Mutating a helical minibinder against PBS lyase

This site on a bacterial PBS lyase posed a problem of mixed chemistry. Its helices presented aromatic and aliphatic side chains interspersed with arginine and glutamate, so a binder had to cover greasy surface without stranding charges away from water. The starting design was a 63-residue minibinder that met the site with two helices. All structures and binding effects described here were computed, and experiments would be needed to confirm them.

Target sequence: MSAQVAYLGTTVPDWVRELSSSDPLQRRLGAYALGEIGPAATEAMSDLAAALQDPVAFVRVWAAAALARVAPSGGESVTVLIAELGNELAFVRSLAAWHLGRLGPAFPGIEQALIPLRQLAGDKDPSVRVEAALALGMLEGKGAPPPELKSLCT

Starting binder sequence: SEKEDFEKLYKEARKKYLEALNKFEDAQFNKDASEEEYKRAEKEYQYFHGKFTFIRVLWFLLN

This is the structural model for those sequences.
């Protein structure tokens, strides 16, 4: 019997089932867990992509972050995160900016986020402005932390 | 060393931020949450988000 890929004692298929829960908190947890498993959760790629259309904003953001970790080929994650920079809720805008910075300067299509992040640096919310500036710092490389600290930022 | 102390502070601040963020996300959709529970979760999120942000800004200013 081969070992199954799991997170917190729950397998990839079971976390995928959570992405279909009627409870958005369970959908968010499923997205988070699949992102923590990472590339070993490749079978969840299509379900995470579907969650990019979730009616709940933080589910969309966590699904985009998870999809980027599971299948780092996609402009879909960057496109969704950029869209959430315009969300009405400040904490969602901040979370989207934070995840964009975590993708790093080498992530495919990340350059599309630079102009939106510069616009976000003028946001009405002070925390959002600072988060945008931090994300730009991670993506443009100037003033980037040492390699040992850079791994902590991801 | 100062580098090791900074890495410890960064890791602790990130952990607290993510914990507070998750509680605040929970409060957005917990239909049984009281107004006081929502406000407490929001204040904790803002506090730990601010601390995590401060540590990251300090890093960029020192480099």

Each mutant was built on and compared with the baseline, meaning the best design up to that point. All mutations were in the binder.

Mutant 1. Q28N shortened a helix 1 amide that lay against target F91, and A33V enlarged a loop residue with no lasting target contact. Predicted affinity was much higher, and the pair entered the baseline. N28 still touched F91 and V33 still had no regular partner, while binder D26 lost its salt bridge to target R28. These contacts did not explain the gain, and neither mutation was tested alone.

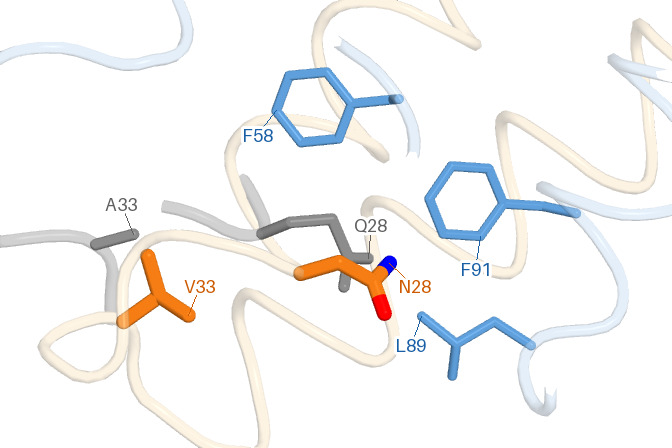
Q28N and A33V with target F58, L89 and F91, showing old side chains in gray, new ones in orange and target residues in blue. Dashes in these pictures mark polar contacts in a single prediction; some don't hold up in repeat predictions, and the text doesn't count them.

Mutant 2. V57I added a carbon to a helix 2 side chain that touched target C153. The mutant ranked higher and became the baseline. I57 grazed target V130, L134, L149, L152 and C153, so its extra reach may have filled this nonpolar patch a little better.

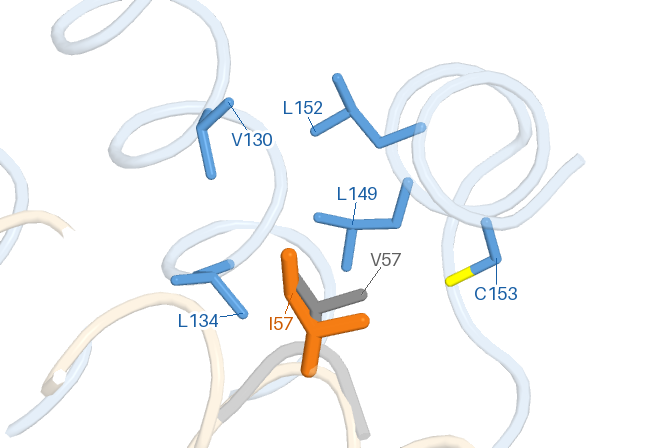
V57I among target V130, L134, L149, L152 and C153.

Mutant 3. L21F put an aromatic ring in place of a helix 1 leucine nestled against target F91 and L95. It was predicted to bind far more weakly, and L21 stayed. No reliable bound structure emerged, so the new contacts were unknown. The rigid ring was probably too bulky for the space that leucine occupied.

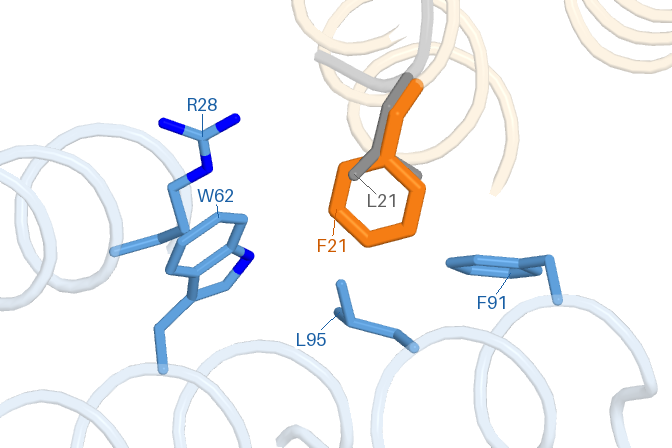
L21F overlaid on the baseline pose, with target R28, W62, F91 and L95.

Mutant 4. E25F, D26Y, T53F and R56H changed both helices. Binder E25 had formed a salt bridge to target R28 and a hydrogen bond to W62, and had lain against F58 and F91. Binder D26 had touched target L25, binder T53 had touched target V130, and binder R56 had paired with target E131 while resting on L134. The combination ranked far lower and was dropped. The model could not place it with confidence, plausibly because each helix had lost a salt bridge, although the added bulk may also have mattered.

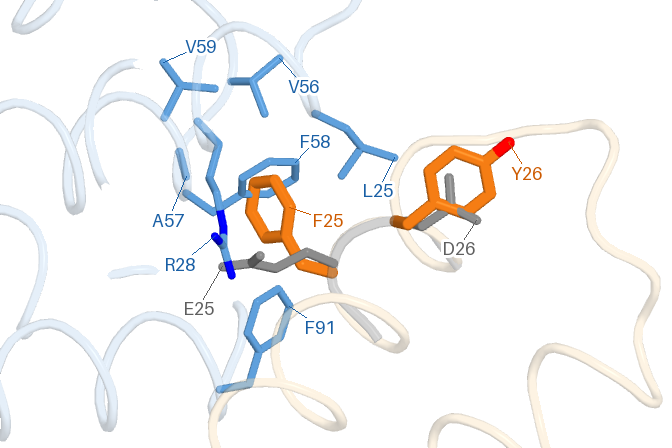
E25F and D26Y overlaid on the baseline pose, near target L25, R28, F58 and F91.

Mutant 5. L61Y replaced a leucine near the end of helix 2 that contacted target P145 and C153. Predicted affinity was lower, so leucine was retained. Y61 touched target P145 and P146 but no longer C153. Binder I57 gained packing against target L152, and binder F60 gained packing and a backbone hydrogen bond with target K142. Leucine may have fitted better beside C153, since the added contacts did not compensate.

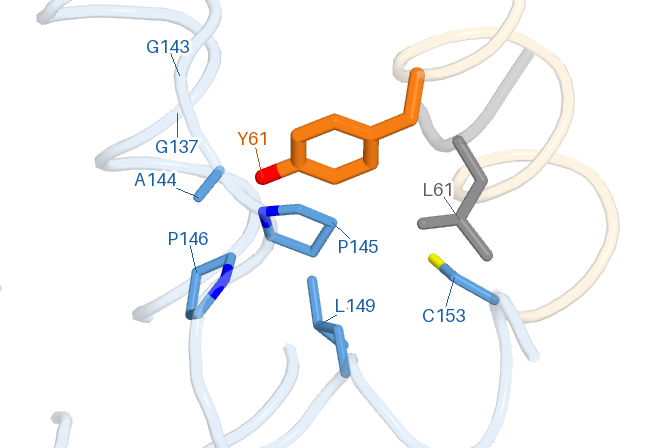
L61Y with target P145, P146, L149 and C153.

Mutant 6. Y45P exchanged a helix 2 tyrosine that leaned on target F91 for proline. By the model, this mutant was much less likely to bind, and it was discarded. It had no dependable bound pose. Proline lacks a backbone amide hydrogen, so it probably disturbed the helix as well as removing an aromatic contact.

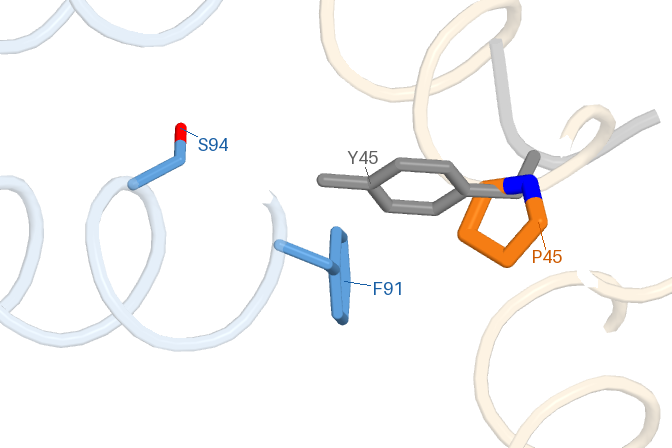
Y45P beside target F91 and S94.

Mutant 7. D26N neutralized a helix 1 aspartate that touched target L25. Predicted affinity was essentially unchanged, and the baseline kept D26. N26 also touched L25, while binder H49 stopped packing against target E131. The negative charge at position 26 apparently contributed little in this background.

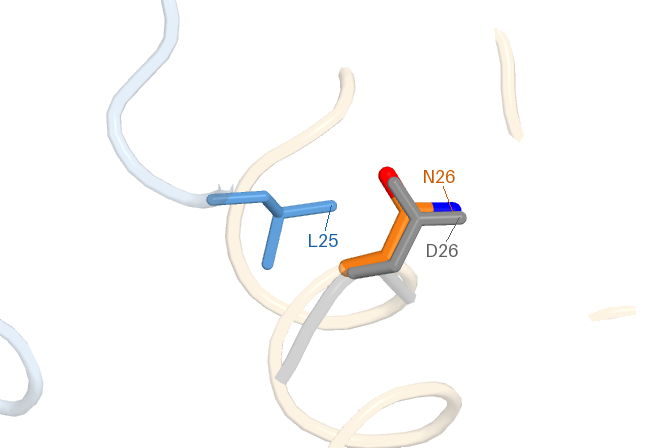
D26N next to target L25.

Mutant 8. R56I and F60T placed smaller, branched residues on helix 2. Binder R56 had made a salt bridge to target E131 and touched L134, while binder F60 had covered target L134, G137, M138 and P145. Together the mutations were predicted to diminish binding greatly, and neither was kept. No convincing complex was obtained. Loss of the charge pair, the aromatic cover or both could have been responsible.

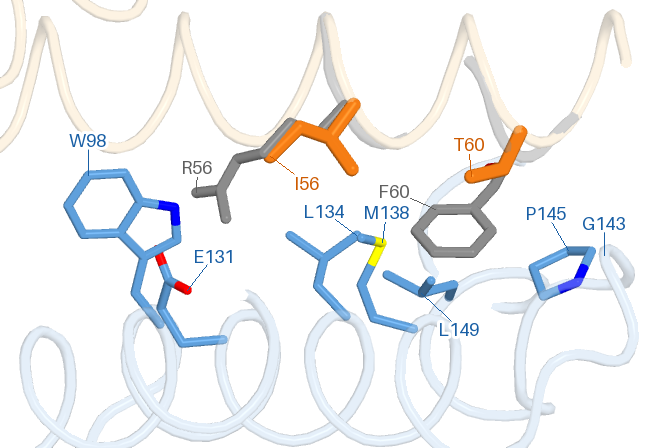
R56I and F60T overlaid on the baseline pose, with target E131, L134, M138 and P145.

Mutant 9. R56M changed only the arginine that paired with target E131 and lay along L134. The mutant ranked far lower, leaving the baseline intact. Its position on the target was uncertain. Methionine preserved a long, flexible chain but had no charge, which suggested that the salt bridge was the important loss.

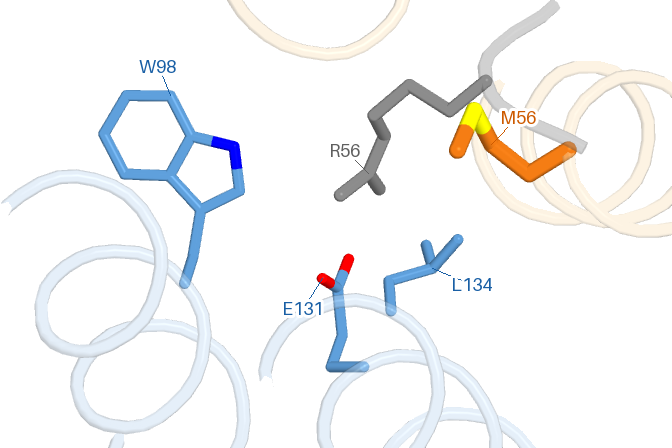
R56M with target W98, E131 and L134.

Mutant 10. R56F substituted a ring for the same arginine beside target E131 and L134. Predicted affinity was far lower, and arginine remained. Again there was no trustworthy pose. Every replacement tried at position 56 lacked arginine's long reach to a positive charge, consistent with target E131 needing a charged partner that hydrophobic bulk could not replace.

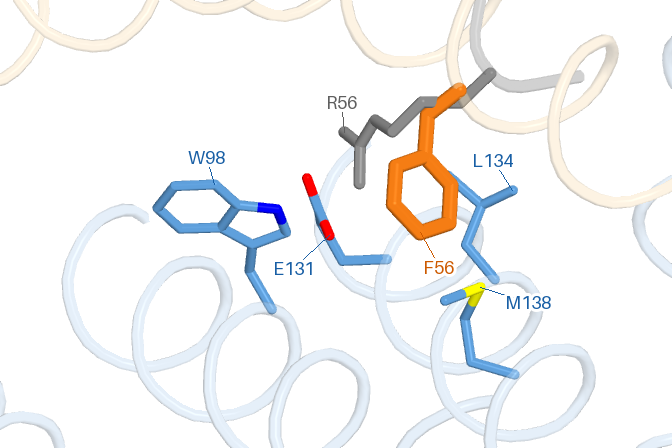
R56F overlaid on the baseline pose, with target W98, E131, L134 and M138.

Mutant 11. Y17L, N22V, N28M and F60I were introduced together. On helix 1, Y17, N22 and N28 had touched target W98, R28 and F91, respectively, and on helix 2, F60 had covered target L134, G137, M138 and P145. The model judged this mutant far less likely to bind, and it was set aside. No clear binding mode was found. Removing aromatic rings from both helices may have weakened the packing, but no single mutation could be blamed.

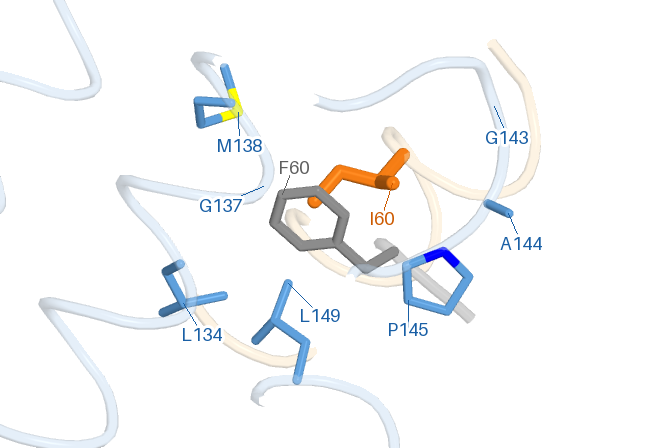
F60I among target L134, G137, M138 and P145.

Mutant 12. N22F swapped a small helix 1 amide that contacted target R28 for an aromatic side chain. It was predicted to bind more tightly and became the baseline. F22 kept the R28 contact and also reached target Y32 and W62. Binder L18 now touched Y32 too, and binder D26 regained its salt bridge to R28. The ring probably suited this spot because it could lie against both the arginine and its aromatic neighbors.

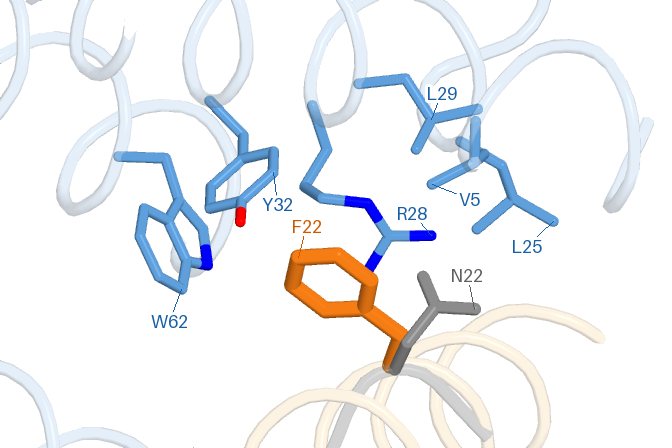
N22F with target L25, R28, Y32 and W62.

Mutant 13. R14K, D26A, F29Y and T53L came as a set. Binder R14 had formed a salt bridge to target E36 while sitting near the like charge of target R102, and binder D26 had touched target L25 and paired with R28. Binder F29 had contacted target P24, V56 and F58, and binder T53 had touched target V130. The mutant ranked higher, and the whole set was carried forward. K14 lay against target W98, still close to R102. A26 kept target L25, Y29 kept target P24 and F58, and L53 spread over target S127, V130 and E131. Binder E25, R56 and I57 also gained packing against target R28, W98 and V130, respectively. Broader packing may have outweighed the salt bridges lost at positions 14 and 26, though the individual effects were not separated.

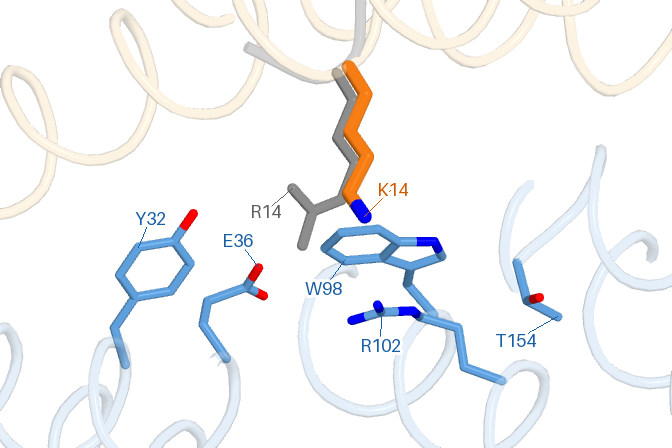
R14K near target Y32, E36, W98 and R102.

Mutant 14. Y10F removed the hydroxyl from a helix 1 tyrosine touching target L152 and C153, and L18I reshaped a leucine lying against target Y32, W62 and W98. The ranking hardly moved, and the baseline stood. F10 had no persistent contact and I18 kept only Y32. Meanwhile, binder L21 reached target W62, and binder F22 gained a backbone hydrogen bond with target R28. These gains may have offset the losses.

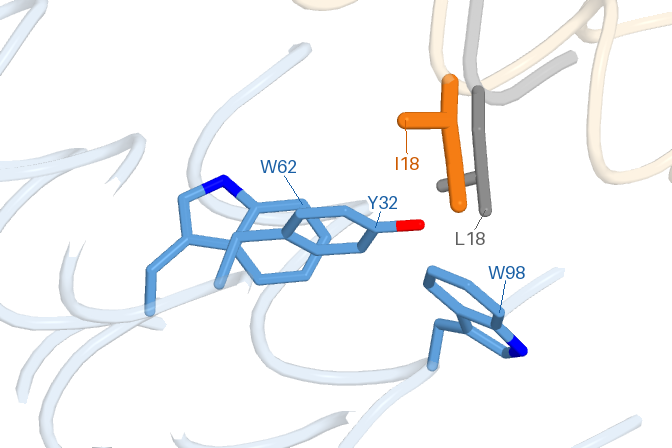
L18I with target Y32, W62 and W98.

Mutant 15. Y17K, L21A, K23T and E25D all fell on helix 1. Binder Y17 had touched target W98, binder L21 had touched target F91 and L95, and binder K23 had no regular partner. Binder E25 had bonded to target R28 and W62 while lying against F58 and F91. The mutant was predicted to bind much more weakly and was not retained. The model did not settle on a complex. Lost nonpolar packing and a shorter acid at position 25 were both plausible causes.

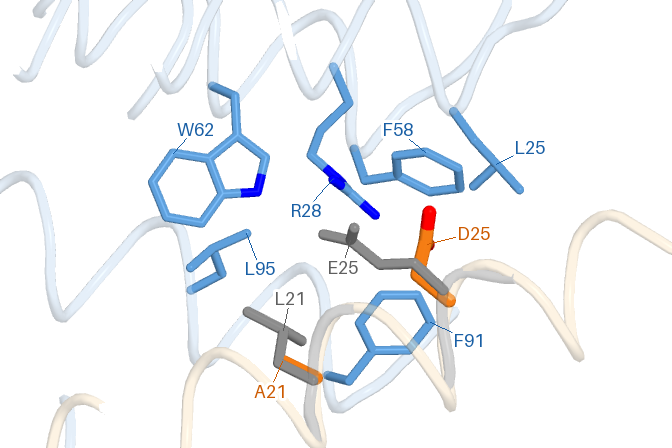
E25D and L21A overlaid on the baseline pose, with target R28, W62, F91 and L95.

Mutant 16. L18Y enlarged the helix 1 leucine that met target Y32, W62 and W98. Predicted affinity stayed about the same, so L18 remained. Y18 kept those contacts and added hydrogen bonds to target W98 and R102, but binder Y17 lost its contact with W98. That loss, or the cost of taking polar groups out of water, may have canceled any benefit.

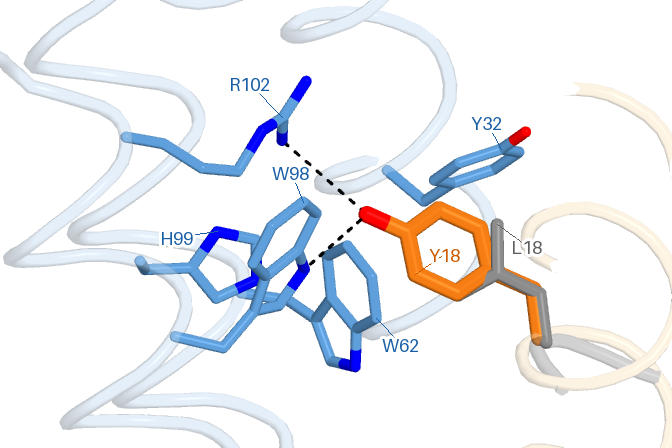
L18Y among target Y32, W62, W98 and R102.

Mutant 17. K23D, E25A and A26E rearranged the charges on helix 1, and L53I altered branching on helix 2. Binder K23 had made no lasting contact, while binder E25 had engaged target R28, F58, W62 and F91. Binder A26 had touched target L25, and binder L53 had covered target S127, V130 and E131. The set was predicted to diminish binding sharply and was dropped. No reliable pose resulted. Removing E25 was a plausible cause, since every mutant that altered it ranked far lower, but it was never changed alone.

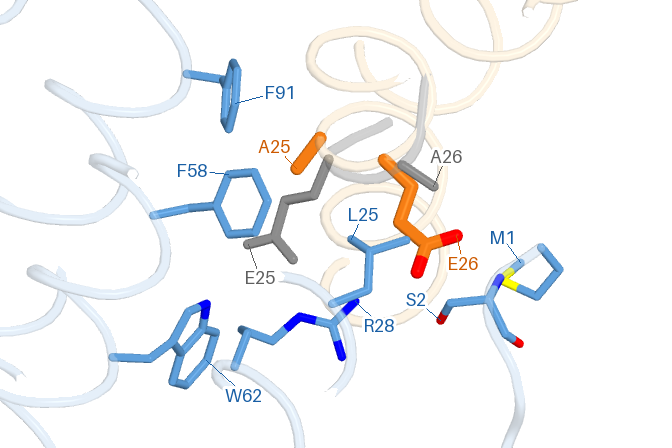
E25A and A26E overlaid on the baseline pose, with target L25, R28, F58, W62 and F91.

The best design overall was mutant 13, which carried R14K, N22F, D26A, Q28N, F29Y, A33V, T53L and V57I. It ranked far higher than the starting design, and its interface was predicted with confidence.

Final binder sequence: SEKEDFEKLYKEAKKKYLEALFKFEAANYNKDVSEEEYKRAEKEYQYFHGKFLFIRILWFLLN

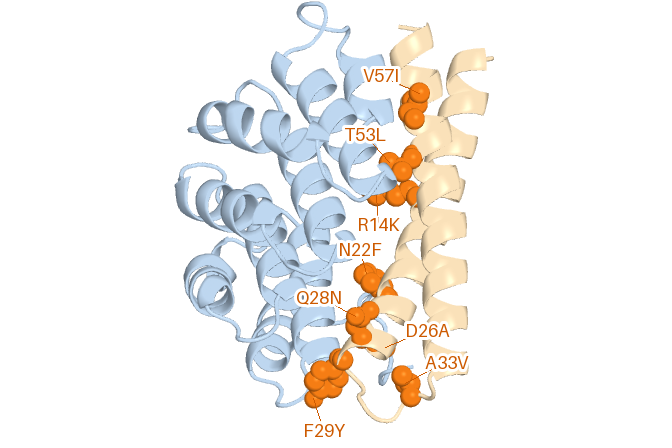
The final complex, with the target in pale blue, the binder in pale orange and side chains that differ from the start as orange spheres.

The predictions favored a binder that covered the target's nonpolar surface and supplied opposite charges to target E131 and R28. The clearest requirement was binder R56 facing E131. Binder E25, facing R28 and W62, also appeared important, although that evidence came only from combined mutations. Binder L21, F24, N28 and Y45 surrounded target F91, and binder Y17, L18 and F52 covered target W98. Isolated gains came from phenylalanine at position 22, against target R28, Y32 and W62, and from isoleucine at position 57, near target V130 and L134. Position 18 tolerated isoleucine or tyrosine, and position 26 needed no charge. The predictions argued against an uncharged residue at 56, phenylalanine at 21, proline at 45 and tyrosine at 61, and less directly against giving up binder E25 or the rings of Y17 and F60.